# Tuning a nanobody against a TonB C-terminal domain

The nanobody in this run covered a patch where a strand meets a helix on its target, a TonB C-terminal domain-containing protein from Bacteroidota. The strand offered exposed backbone and aromatic side chains, while the helix carried acidic ones. None of these binders was made or tested, so every structure and outcome is computed rather than measured.

Target sequence: MNIKNFTKVFLIFSIMLVSFNSFSQKKQILTEEEQVQEEVGKEIETAFKSEAFLKKMSKKFPTIKGYVVTDISVVQNGKIATFFKVDSDIKDNDFFEFLSDYLLNYKFNFKLPKQQKYKIRQTIEI

Starting nanobody: DVQLVESGGGLVQPGGSLRLSCAASESTFMKSQMAWYRQGPGEQRELVAVITSDGITFYADSVKGRFTISRDNAKNMVYLLMSNLRPEDTAVYYCNRSAFGPWGQGTQVTVSS

Co-folded model of the target and the binder:
Amino acid sequence: MNIKNFTKVFLIFSIMLVSFNSFSQKKQILTEEEQVQEEVGKEIETAFKSEAFLKKMSKKFPTIKGYVVTDISVVQNGKIATFFKVDSDIKDNDFFEFLSDYLLNYKFNFKLPKQQKYKIRQTIEI
Amino acid sequence: DVQLVESGGGLVQPGGSLRLSCAASESTFMKSQMAWYRQGPGEQRELVAVITSDGITFYADSVKGRFTISRDNAKNMVYLLMSNLRPEDTAVYYCNRSAFGPWGQGTQVTVSS
């Protein structure tokens, strides 16, 4: 085996080891409100643009389009504990039941310090 | 959709107590948080207390330590025990899930000597 082939095998093996370590890492703990606001915004935008969410919307609420301003409380384990409608141009209460259930079962890819919680205002485009 | 009936309001003296009740439809109660709001004359509704579907509670600073929210899931009931009432607690009290409709008629609480 020449030096060039050995280097290729070593690099592939190293990449695989780094990937295993990355998979075993715990969720990050966010300690600053601005950090939490940014991550909440990113994850919610990604979730509402996902194929899975859009399929649910097309089946259950095919004509629903508009904006929703929400207040959510994000708690220690990265969950949403409360949901409140602040403003919206959508009038369908069944949609708001669906949205509330979806958000209250959503789990963020981060945690907060013990006893920390944040009230986050989020605008969602549907 | 949910139907909400508030009751238990009345006239009380400062320092008095009242227990409000909210009857909610079965499907709404089983799936969601419940909250009490109040609205004074010419004011917007404001959140007073929240109870999650699994029983975790949150309170506005103005009522913390004086009000207790609770729920009875078997009866589809939510309660607000109000203690040490003050004149500024005078309002129409409403229950709702997440501030989306429909709203009930509310129950009047008046705290006056």

Residues are numbered sequentially along each chain, without an antibody numbering scheme. Every mutation was in the binder, and each mutant was built on the running best and compared with it.

## 1. R97A+S98K

In the binder's CDR3, R97 formed a salt bridge with target E97, while S98 hydrogen-bonded to the backbone of target F83 and K85. The predicted effect of R97A+S98K on binding was strongly negative. No reliable pose emerged. Losing the charge pair or crowding the strand with lysine could each explain that.

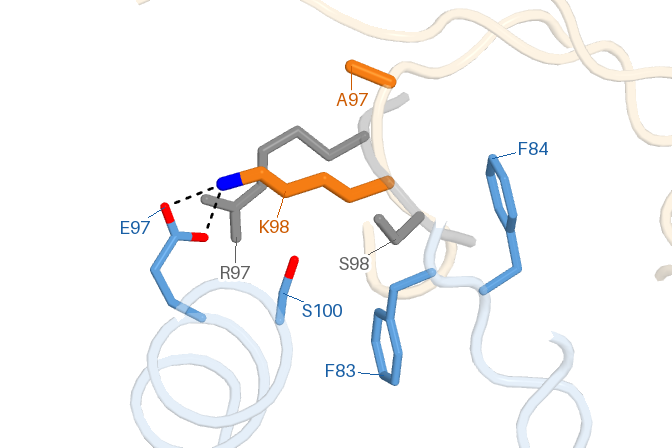
R97A+S98K near target F83, F84, E97 and S100, with old side chains in gray, new ones in orange and target residues in blue. Throughout, dashed lines are the polar contacts of just the one model drawn; some don't hold up in repeat predictions, and the text doesn't count them.

## 2. F100H+G101S

Further along CDR3, F100 rested against target F83, K85, F96 and E97, and the backbone of G101 hydrogen-bonded to target N93. The F100H+G101S variant was predicted to bind far worse. Its placement was uncertain. Histidine may have been too polar here, or serine may have restricted the loop.

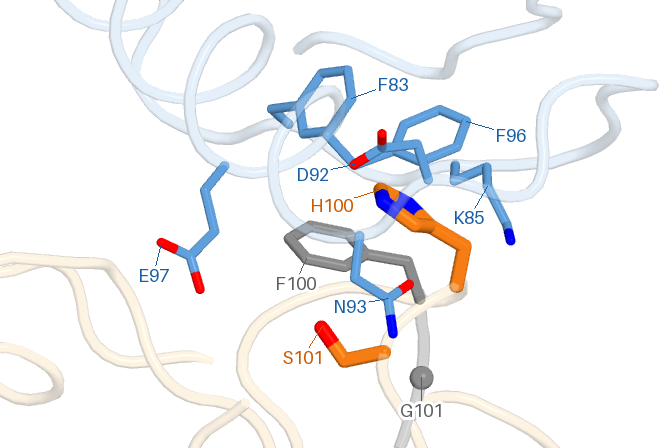
F100H+G101S laid onto the earlier pose, near target F83, K85, N93, F96 and E97.

## 3. V50T+F100T

V50, in CDR2, touched target F84, and F100 lay between strand and helix. According to the structural model, V50T+F100T decreased binding.

T50 still touched F84 and T100 hydrogen-bonded to target E97, but the pose shifted. Binder Y37 and L47 reached target D71, with L47 leaving F84 and also meeting K119. Binder S98 stopped nestling against F83, and G101 lost its bond to N93. The new polar contacts apparently could not replace the aromatic ring's packing, although V50T may have contributed.

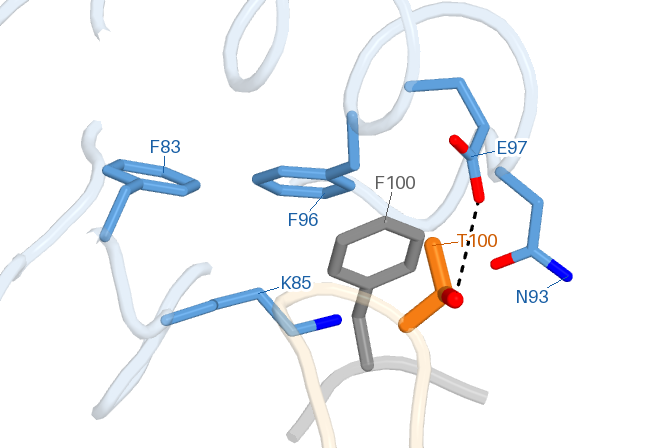
F100T near target F83, K85, N93, F96 and E97.

## 4. S32K

S32, in CDR1, had no lasting contact with the target. S32K came out as affinity-enhancing in the prediction and became the running best. K32 formed a salt bridge with target D101. Lysine's reach and positive charge probably let an idle position engage the acidic helix.

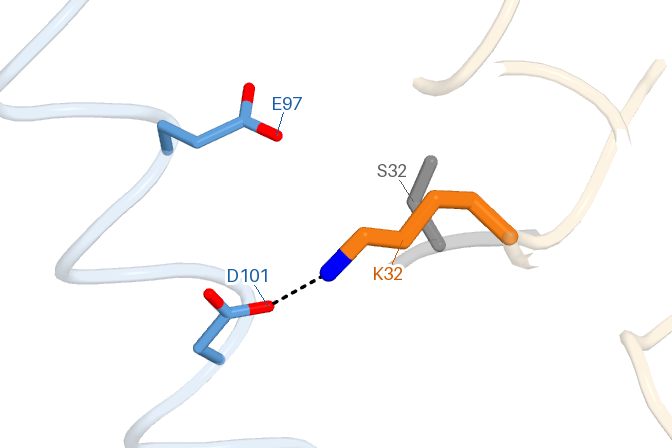
S32K near target E97 and D101.

## 5. K32N+S98T

K32 now paired with target D101, and S98 still bonded to the strand backbone. Basically, K32N+S98T pushed predicted binding sharply downward. The complex could not be modelled with confidence. Asparagine cannot form a salt bridge, and threonine's extra methyl group may have crowded the strand.

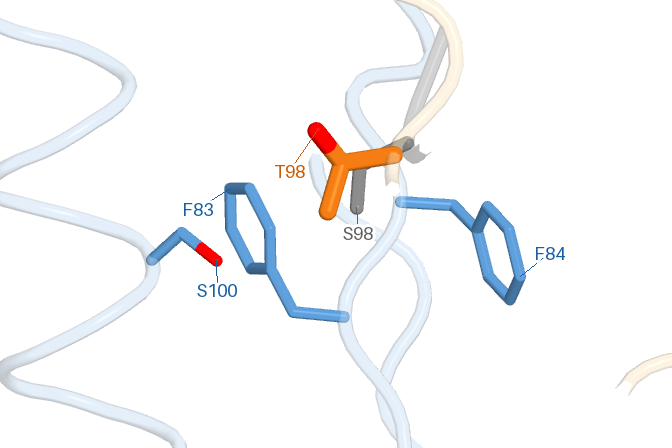
S98T near target F83, F84 and S100.

## 6. R97H

R97 supplied the salt bridge to target E97. With R97H, the binder was expected to hold the target far less firmly. It found no dependable pose. Histidine is shorter and mostly uncharged, so this lone mutation suggested that arginine's reach and charge mattered.

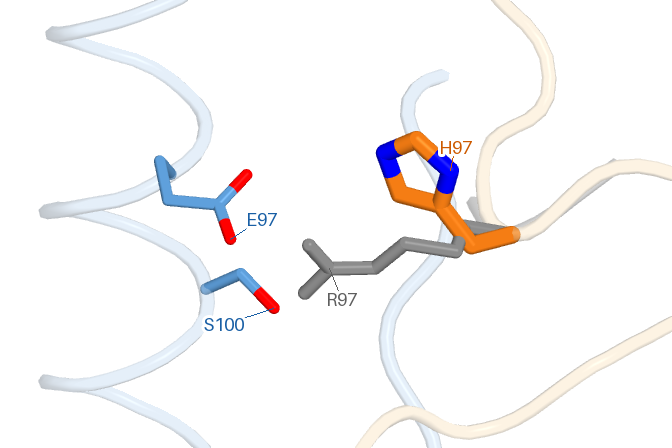
R97H laid onto the earlier pose, near target E97 and S100.

## 7. Q33I+A99Y

Q33, in CDR1, touched target T82 and hydrogen-bonded to the F83 backbone, while A99, in CDR3, only grazed target K85. The computed effect of Q33I+A99Y was strongly negative. The binding mode was unresolved. Isoleucine's side chain cannot make glutamine's hydrogen bond, though the tyrosine could also have been responsible.

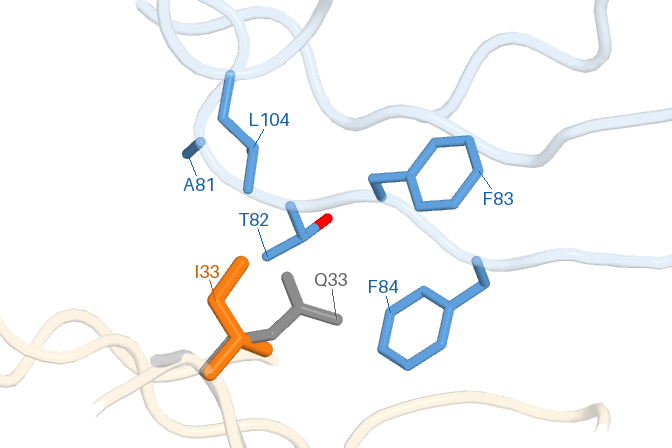
Q33I laid onto the earlier pose, near target T82, F83 and F84.

## 8. V50Y+F100Q

In the running best, V50 touched target T82 and F84, and F100's contacts extended to target S100. The V50Y+F100Q variant probably bound far worse, going by the prediction. No trustworthy complex formed. Tyrosine may have been too large beside F84, and glutamine too polar beside F83 and F96.

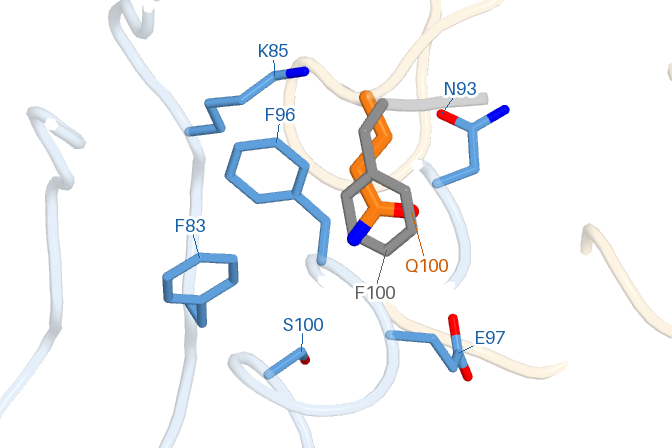
F100Q near target F83, K85, F96, E97 and S100.

## 9. Q33L+R97D

Q33 bonded to the target's strand, and R97 paired with E97 on its helix. According to the model, Q33L+R97D greatly decreased binding. The pose was left in doubt. Leucine lacks a hydrogen-bonding side chain, and aspartate would be expected to repel E97.

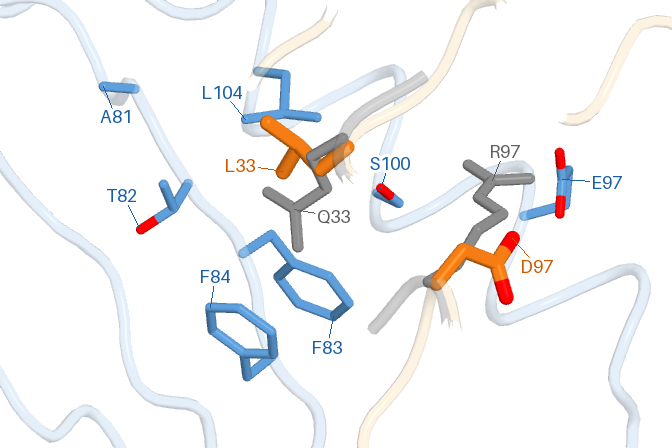
Q33L+R97D laid onto the earlier pose, near target T82, F83, E97 and S100.

## 10. Q33W

Q33 sat against target T82, its amide bonded to the F83 backbone. Q33W was predicted to be strongly affinity-lowering. It had no convincing placement. This mutation stood alone, and a bulky, rigid ring probably could not reproduce glutamine's bond to the strand.

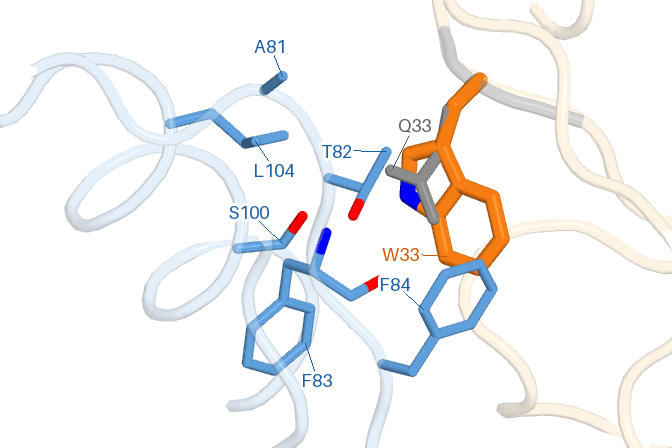
Q33W laid onto the earlier pose, near target T82, F83 and F84.

## 11. Q33I+S98Q

Both Q33 and S98 hydrogen-bonded to the backbone of target F83. Basically, Q33I+S98Q sent computed binding steeply downward. The model could not settle on a pose. Isoleucine removed a polar side chain, and glutamine may have been too long for position 98, but their effects could not be separated.

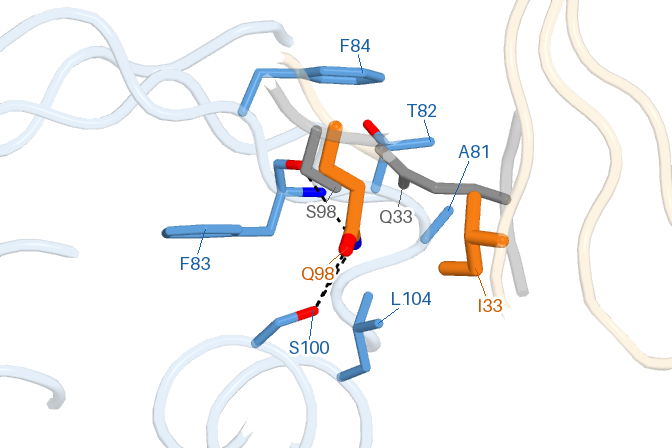
Q33I+S98Q near target T82, F83, F84 and S100.

## 12. F100R

F100 nestled among target F83, K85, F96, E97 and S100. With F100R, the binder was predicted to hold on much less firmly. No clear pose resulted. Although acidic E97 was nearby, a charge probably suited the aromatic neighbors poorly, and K85 may have repelled it.

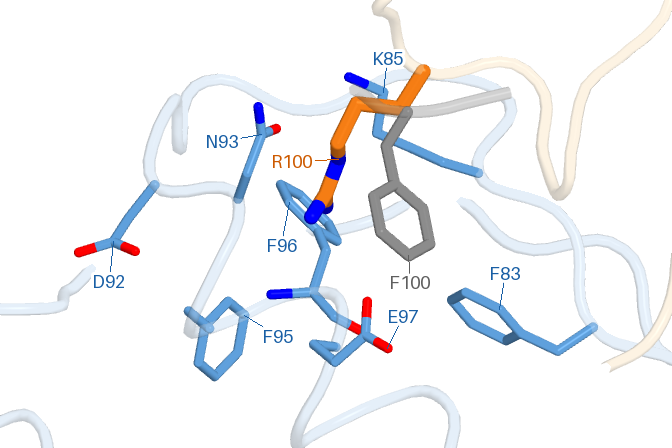
F100R laid onto the earlier pose, near target F83, K85, F96 and E97.

## 13. R97G+G101A

R97 and G101 tied CDR3 to the target's helix, through E97 and N93 respectively. The modelled effect of R97G+G101A was strongly negative. G97 merely brushed target F84, and A101 made no persistent contact. Both links to the helix were gone, which likely explained the drop.

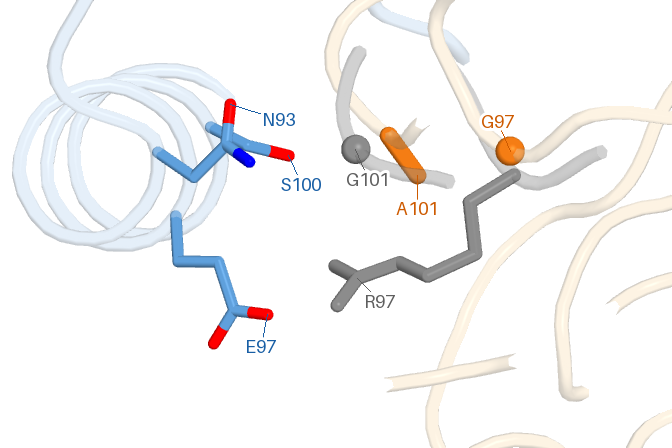
R97G+G101A near target N93, E97 and S100.

## 14. K32H+F100K

K32 paired with target D101, and F100 leaned on target F83 and F96. The K32H+F100K variant was expected to bind far worse. Its position on the target was uncertain. Histidine probably weakened the salt bridge, while lysine brought a charge to a site that had already disfavored arginine.

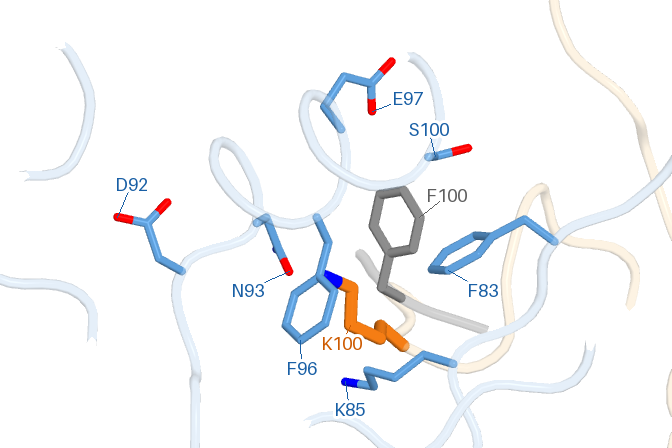
F100K laid onto the earlier pose, near target F83, K85, F96 and E97.

## 15. F58S+R97G

F58, in CDR2, covered target S73, A81, T82 and K117, while R97 paired with target E97. According to the structural model, F58S+R97G decreased binding greatly. No credible pose was found. Serine offers much less packing surface, but losing R97 might have been enough by itself.

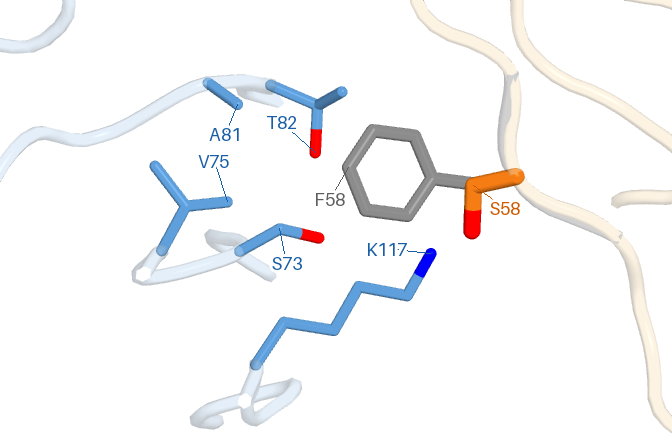
F58S laid onto the earlier pose, near target S73, A81, T82 and K117.

## 16. A99R+F100I

A99 made only glancing contact with target K85, and F100 spanned strand and helix. A99R+F100I was computed to be affinity-enhancing and became the running best.

R99 lay against K85, I100 touched target N93 and F96, and binder F58 lost contact with target S73. Arginine's long side chain may have added useful packing despite the like charges, while isoleucine kept position 100 hydrophobic. Neither mutation was tested alone.

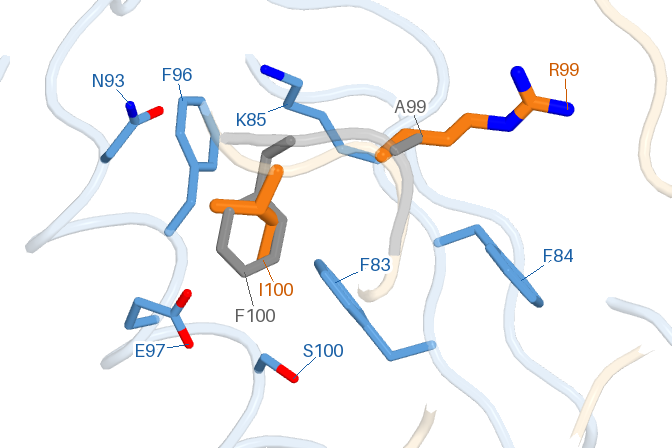
A99R+F100I near target F83, K85, N93 and F96.

## 17. S98A+I100F

S98 bonded to the backbone of target F83 and K85, and I100 touched target N93 and F96. Basically, S98A+I100F pushed predicted binding upward, and both mutations were kept.

A98 gave up the hydrogen bond to F83 but fitted against F83 and F84, preserving the backbone pairing with K85. F100 regained target F83, K85, E97 and S100 alongside F96. Better nonpolar packing plausibly outweighed the lost bond, though the gain could not be assigned to either mutation.

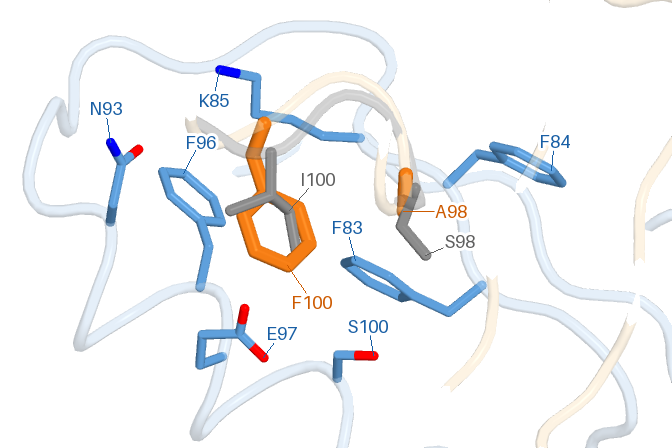
S98A+I100F near target F83, F84, K85, F96 and E97.

## What this target wants

The overall best design was mutant 17, carrying S32K+S98A+A99R. It had a confidently modelled interface and was predicted to bind far better than the start.

Final nanobody: DVQLVESGGGLVQPGGSLRLSCAASESTFMKKQMAWYRQGPGEQRELVAVITSDGITFYADSVKGRFTISRDNAKNMVYLLMSNLRPEDTAVYYCNRARFGPWGQGTQVTVSS

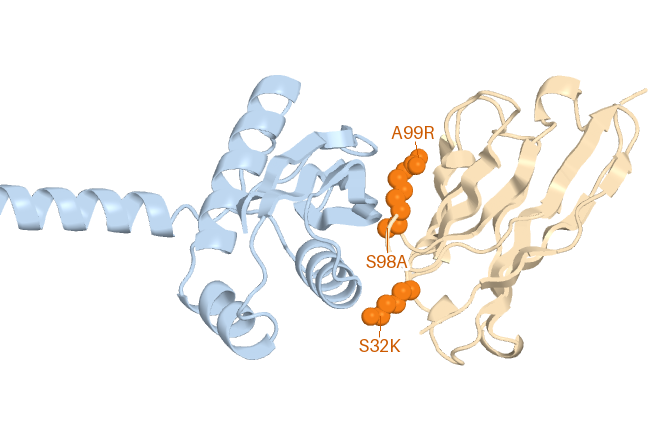
The final complex, with the target in pale blue, the binder in pale orange and side chains that differ from the start as orange spheres.

Facing the target's helix, the predictions favored long, positive side chains: binder K32 for D101 and binder R97 for E97. They also favored a hydrophobic residue at binder position 100 against target F96, with phenylalanine in the best design and isoleucine tolerated alongside R99. Binder G101 contributed a backbone bond to target N93.

Along the strand, they favored glutamine at binder position 33 to bond with the F83 backbone, and a small residue, alanine or serine, at 98, where the backbone paired with target K85. Binder R99 against K85 appeared in both later improvements. Binder A35, Y37, L47 and V50 surrounded target F84, and F58 covered A81, T82 and K117, although none of these was varied alone.

The predictions argued against losing either positive charge facing the helix, putting hydrophobic residues at 33, enlarging 98, or making 100 polar or charged. The evidence was most direct for R97H, Q33W and F100R, while the other warnings came from paired mutations.